# Substitutions in a nanobody against a bacterial phenylacetic acid degradation protein

Target sequence: MPIYQIDGLTPVVPEESFVHPTAVLIGDVILGKGVYVGPNASLRGDFGRIVVKDGANIQDNCVMHGFPEQDTVVEEDGTYWS

Starting nanobody (VHH) sequence: EVQLQASGGGLVQAGGSLRLSCAASGSIRRIFTMAWYRQSPGKERELVAKSADSLTYYADSVKGRFTISNDAAKNTVDLQMNSLKPEDTAVYYCNAVVQDKNRPEHVLERVWGQGTQVTVSS

The target was a bacterial phenylacetic acid degradation protein, possibly a single domain of it. Residues are numbered sequentially along each chain, not by an antibody scheme. All structures and binding outcomes were computational estimates, and none was measured.

The site had two main parts. The target's N-terminal loop, around Y4, Q5, I6 and D7, lay against the binder's CDR3. Target strand residues I26, R44 and H65, with loop residues D46, F47, F67 and P68, mostly faced CDR1, CDR2 and the nearby framework. A script made each candidate from the running best, initially the starting nanobody.

## Candidate 1: T33N+L55F

T33N in CDR1 and L55F in CDR2 made the nanobody less likely to bind, by the model, and were dropped. Binder T33 had hydrogen-bonded to target D46 and touched F47, while binder L55 had rested on target V63 and H65. The variant could not be placed reliably, so neither the more polar asparagine nor the bulkier phenylalanine could be singled out.

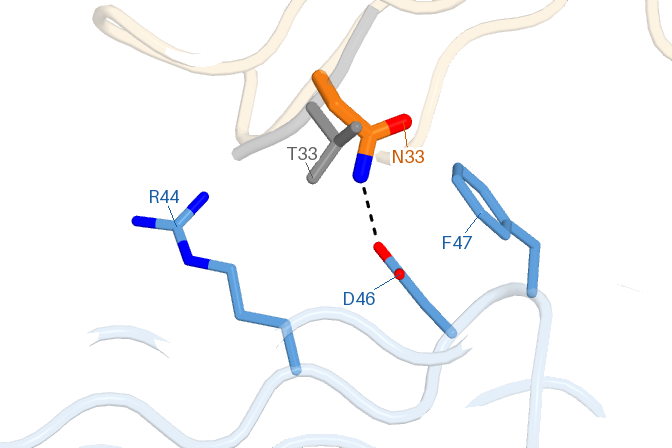
T33N near target R44, D46 and F47, with the old side chain gray, the new one orange and target residues blue. In every panel, a dashed line is a polar contact in that particular model; a bond that most other predictions lack is treated as absent in the text.

## Candidate 2: L108G

With L108G in CDR3, the model rated binding far less likely, and the starting design stayed. The leucine had packed against target Y4 and I6 while its backbone hydrogen-bonded to that of Q5. No dependable pose emerged with glycine, which removes the hydrophobic side chain and may also have loosened the backbone pairing.

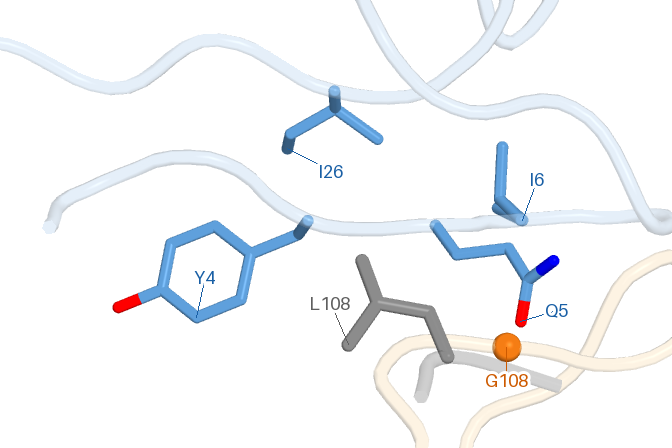
L108G beside target Y4, Q5, I6 and I26.

## Candidate 3: K50Y+V97L

Pairing K50Y in CDR2 with V97L in CDR3 left the modelled likelihood of binding about the same, and neither was kept. Tyrosine gave up the lysine's salt bridge to target D46 and hydrogen bond to the G66 backbone, but still packed against F47 and H65 and gained a hydrogen bond to H65. Binder L97 retained target I6 and D46 but lost F47. The gains and losses may have offset one another.

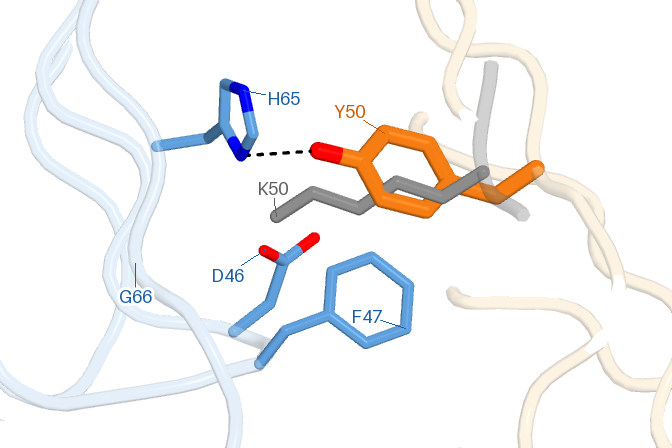
K50Y among target D46, F47, H65 and G66.

## Candidate 4: F32W+L108I

The candidate carrying F32W in CDR1 and L108I was far less likely to bind, by the model, and was discarded. Binder F32 had lain against target Y4 and I26, with a backbone hydrogen bond to R44, and binder L108 had also touched target Y4. A larger ring or a differently branched side chain might have fitted poorly here, but there was no trustworthy pose to check.

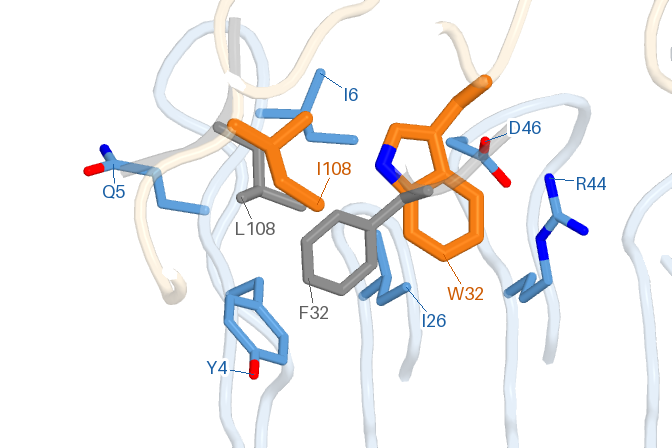
L108I and F32W with target Y4, Q5, I6, I26, R44 and D46.

## Candidate 5: T33V

T33V in CDR1 made binding more likely in the model and became the running best. Valine has nearly threonine's shape, with a methyl in place of the hydroxyl, and it packed against target D46 instead of hydrogen-bonding to it.

Contacts around target F47 also shifted. That residue left binder positions 33 and 47, met binder A52 and L55, and formed a hydrogen bond through its backbone with binder K50. Binder R110 lost its hydrogen bond to the target D46 backbone. The benefit may have come from this reseating against CDR2.

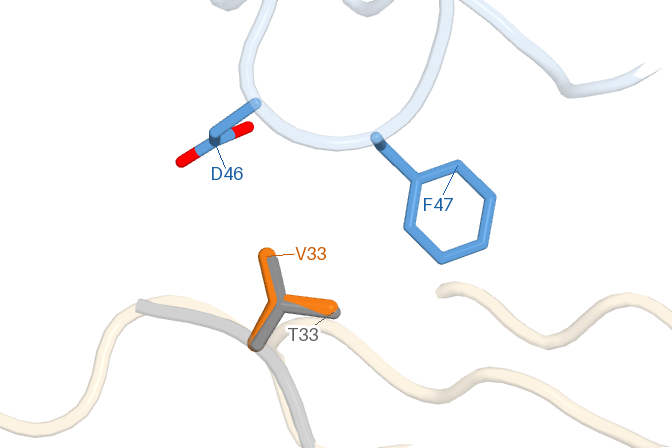
T33V at target D46 and F47, with the old binder laid onto the new pose.

## Candidate 6: H106E

After H106E in CDR3, binding was predicted to be about as likely as for the running best, so histidine stayed. Glutamate lost the histidine's packing and hydrogen bond with target M1, but preserved the contact with Y4 and the backbone pairing with Q5. This suggested that the target's first residue contributed little.

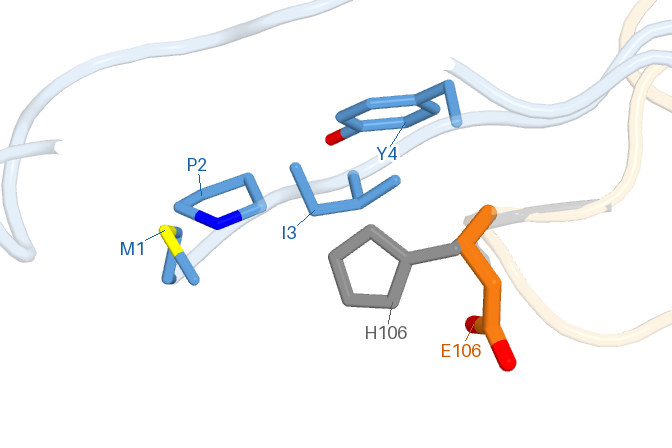
H106E alongside target M1, P2, I3 and Y4.

## Candidate 7: Y57W+L108F

Y57W in CDR2 together with L108F was judged by the model far less likely to bind, and was rejected. In the running best, binder Y57 covered target F47, P68 and E69, while binder L108 packed against target Y4 and I6 and paired with the backbone of Q5 and D7. Either enlargement could have caused crowding, though the variant's placement was too uncertain to show it.

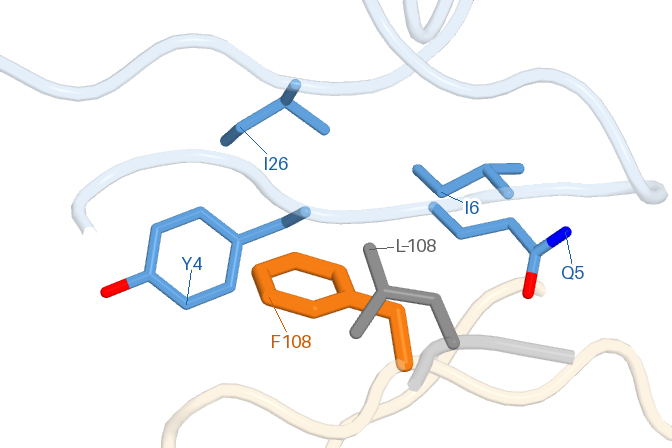
L108F near target Y4, Q5, I6 and I26.

## Candidate 8: L55H+V97M

Combining L55H in CDR2 with V97M in CDR3 sharply lowered the predicted likelihood of binding, and the running best stood. Binder L55 had touched target F47, H65 and F67, and binder V97 had touched target I6. No reliable complex was obtained. A polar histidine among those rings, or a longer methionine beside I6, could have been responsible.

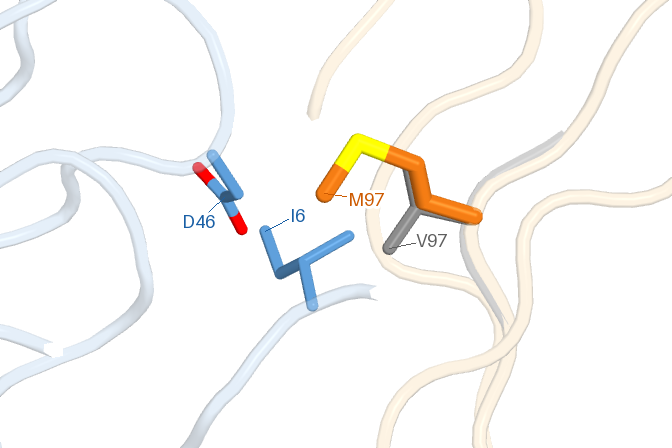
V97M near target I6 and D46, with the variant laid onto the earlier design's pose.

## Candidate 9: L55G+L108F

L55G+L108F left the nanobody far less likely to bind, by the model, and was set aside. Glycine removed the CDR2 side chain that had met target F47, H65 and F67, and phenylalanine replaced the CDR3 leucine on target Y4 and I6. The model found no convincing arrangement. L108F was shared with candidate 7, but neither candidate isolated its effect.

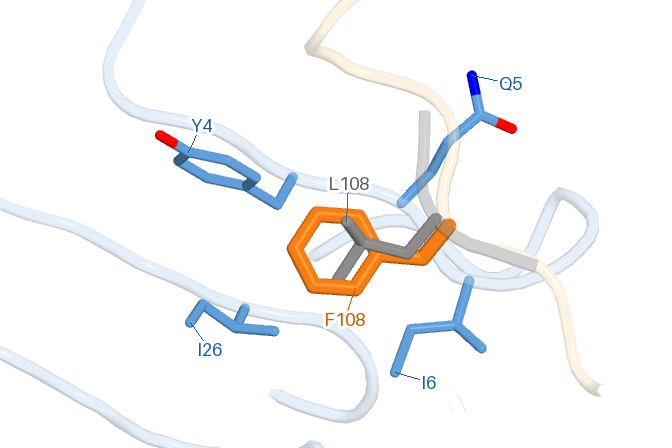
L108F by target Y4, Q5, I6 and I26, with the variant laid onto the earlier design's pose.

## Candidate 10: Y57H+L108V

With Y57H and L108V, binding was much less likely in the model, and neither was retained. Smaller side chains might have covered less of target F47, P68 and E69 from CDR2, or of target Y4 and I6 from CDR3. Without a credible pose, the cause remained open.

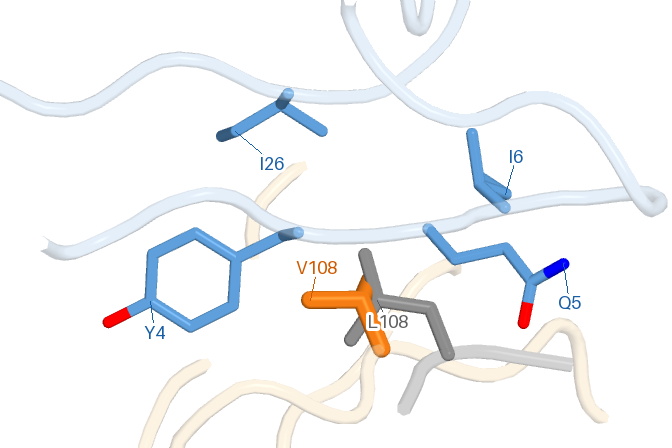
L108V facing target Y4, Q5, I6 and I26.

## Candidate 11: V97I+E109F

The CDR3 substitutions V97I and E109F made the design more likely to bind, by the model, and joined T33V in the running best. Isoleucine kept the valine's contact with target I6 and also reached D46. Binder position 109 only grazed target D7, before and after. The extra carbon at 97 may have improved packing, or removing a negative charge near target D7 may have helped, but the two were not tested separately.

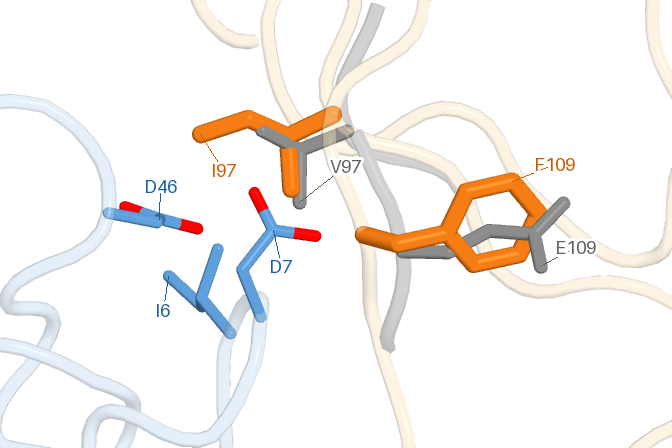
V97I and E109F with target I6, D7 and D46.

## Candidate 12: T56I

T56I in CDR2 made no clear difference to the modelled chance of binding and was not adopted. Threonine and isoleucine both merely brushed target F47 and F67, so the added hydrophobic surface probably had little to cover.

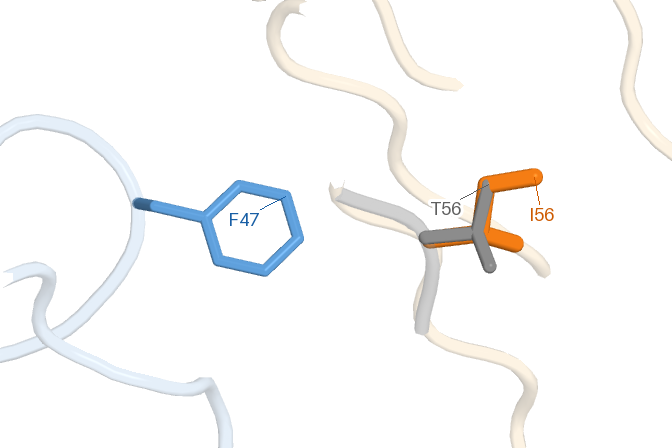
T56I near target F47.

## Candidate 13: F32V

On its own, F32V in CDR1 made predicted binding far less likely, and phenylalanine stayed. Valine touched target D46 but lost the packing against I26 and the backbone hydrogen bond to R44. Binder L108 also came away from target Y4. The ring therefore seemed to support the CDR3 contact as well as making its own.

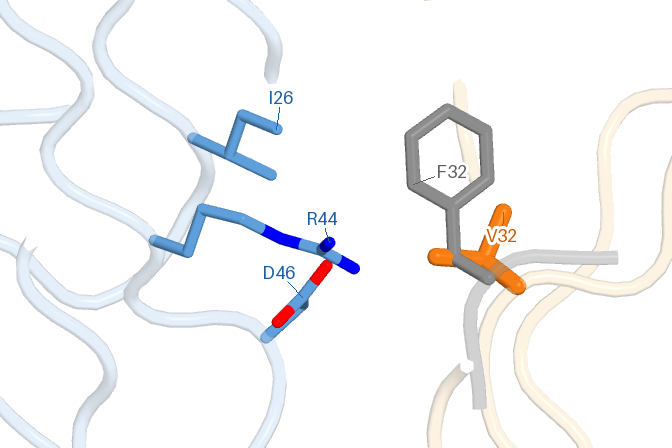
F32V amid target I26, R44 and D46.

## Candidate 14: H106L+R110H

With H106L and R110H in CDR3, the model found binding more likely, and both entered the running best. Binder L106 packed against target P2 and Y4, where histidine had met I3 and Y4, and it kept the backbone pairing with Q5. Binder H110 preserved the arginine's packing and backbone hydrogen bond with target D7. Leucine may have suited the nonpolar proline and tyrosine rings, although the gain could not be assigned to either substitution.

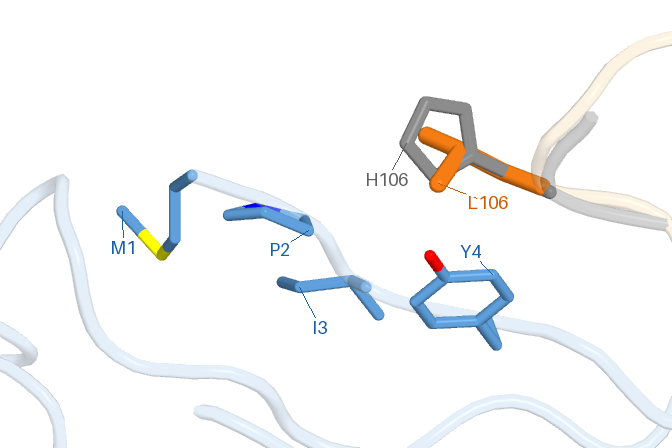
H106L along target M1, P2, I3 and Y4.

## Candidate 15: F32L+L108V

F32L+L108V was far less likely to bind than the running best, by the model, and was dropped. Binder L32 still reached target I26 but lacked the backbone hydrogen bond to R44. Binder V108 kept target I6 and the backbone pairing with Q5 and D7, but lost Y4. Binder H110 also stopped packing against target D7. Backbone pairing apparently could not make up for these losses.

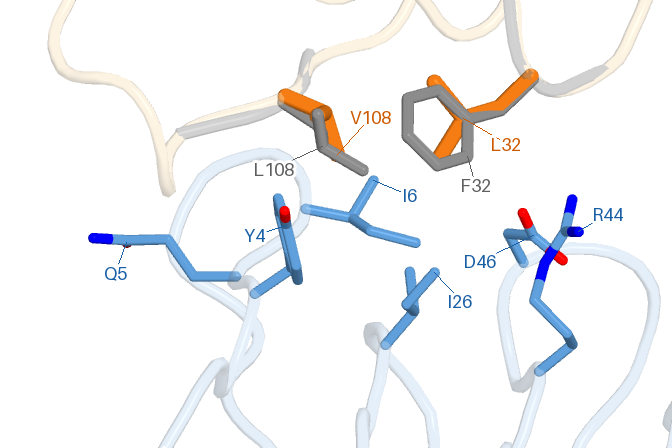
L108V and F32L with target Y4, Q5, I6, I26, R44 and D46.

## Candidate 16: L108S

The single CDR3 substitution L108S made binding far less likely in the model, so leucine remained. No well-defined complex was predicted. Small, polar serine presumably could not replace the leucine's packing on target Y4 and I6. Because serine is less flexible than glycine, this also pointed to the missing side chain as a cause in candidate 2.

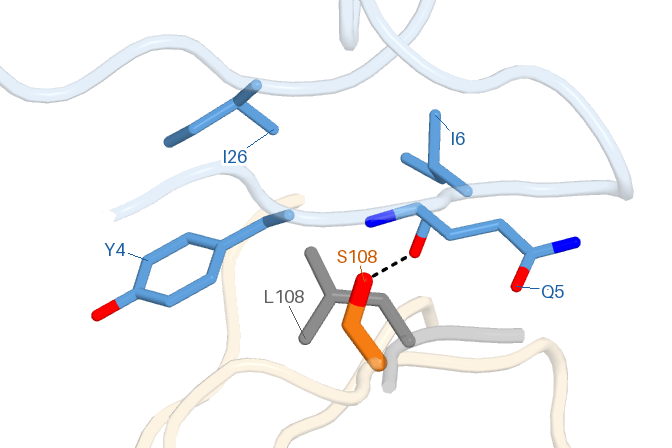
L108S next to target Y4, Q5, I6 and I26.

## Candidate 17: F32Y+F109I

F32Y in CDR1 with F109I in CDR3 was about equally likely to bind, by the model, and the running best was unchanged. Tyrosine reproduced the packing on target I26 and the backbone hydrogen bond to R44, consistent with a preference for a six-membered aromatic ring. Binder F109 had only skimmed target I6 and D7, and isoleucine only skimmed D7, so an aromatic side chain seemed unnecessary there.

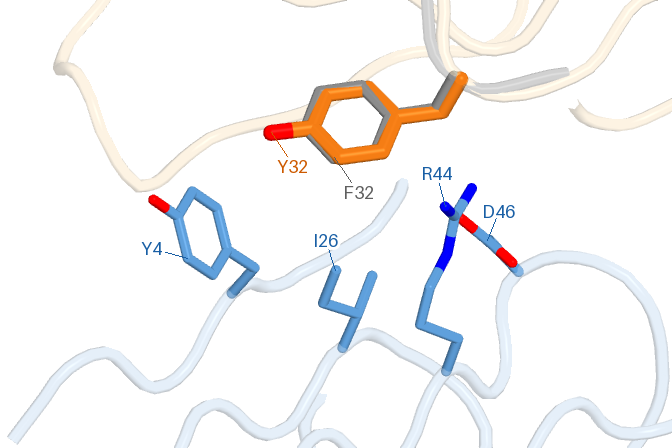
F32Y among target Y4, I26, R44 and D46.

## Candidate 18: L55P+Q99N

L55P in CDR2 and Q99N in CDR3 greatly reduced the predicted likelihood of binding and were not kept. Leucine had packed against target F47 and H65, whereas proline scarcely reached H65. Binder position 99 went from a marginal contact with target Y4 to no consistent contact.

Elsewhere, binder V33 left target D46, and binder K50 lost its hydrogen bond to the target F47 backbone. Binder A35 and Y37 now met target F47, binder F32 met target Y4, and binder R30 moved away from the like charge of target R44, but these changes did not compensate. Proline may have distorted CDR2 and partly undone the seating seen after T33V, though Q99N could have contributed.

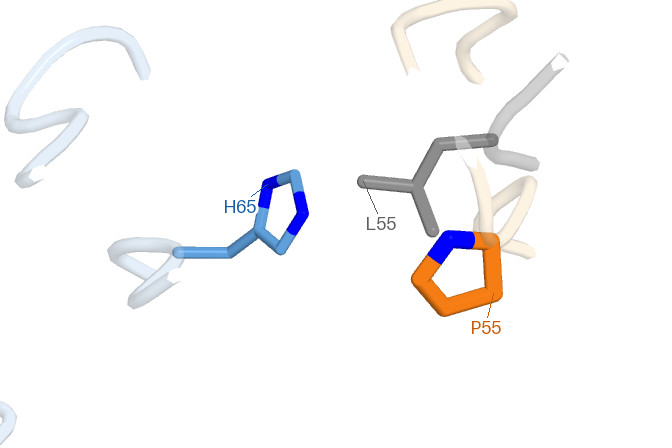
L55P near target H65, with the old binder laid onto the new pose.

## The final design: T33V+V97I+H106L+E109F+R110H

Candidate 14 was the overall best. By the model it was far more likely to bind than the starting nanobody, with moderate confidence in its predicted interface.

Final sequence: EVQLQASGGGLVQAGGSLRLSCAASGSIRRIFVMAWYRQSPGKERELVAKSADSLTYYADSVKGRFTISNDAAKNTVDLQMNSLKPEDTAVYYCNAIVQDKNRPELVLFHVWGQGTQVTVSS

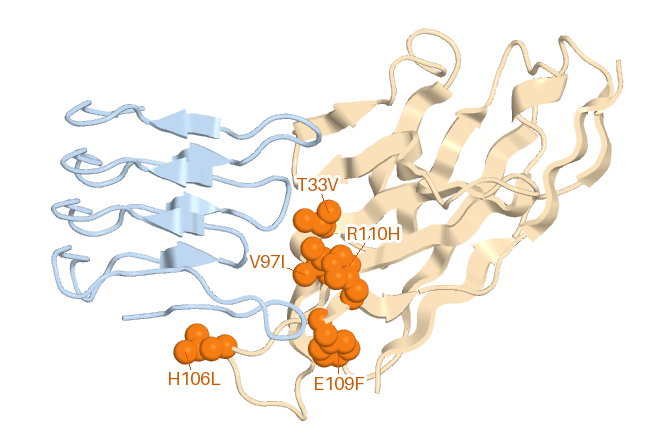
The whole final complex, with the target pale blue, the binder pale orange and side chains that differ from the start as orange spheres.

## What this target wanted from a binder

Along the target's N-terminal loop, the predictions favored a CDR3 that paired its backbone with target Q5 and D7 and supplied aliphatic side chains. Binder L108 on target Y4 and I6 had the strongest support. Binder I97 on target I6 and D46, and binder L106 on target P2 and Y4, were each favored as part of a pair, with F109 and H110 respectively.

Across the rest of the site, the predictions favored phenylalanine or tyrosine at binder position 32 against target I26, and valine at binder position 33 against target D46. Binder K50, A52, L55 and Y57 gathered around target F47, and binder D53, which was never varied, formed a salt bridge with target R44. Binder positions 56 and 109 lay at the edge and tolerated isoleucine.

The clearest things to avoid were glycine or serine at binder position 108 and valine at 32. Every other candidate that replaced binder L108, L55 or Y57, or put leucine or tryptophan at 32, was also predicted less likely to bind, although each carried two substitutions whose effects were not separated.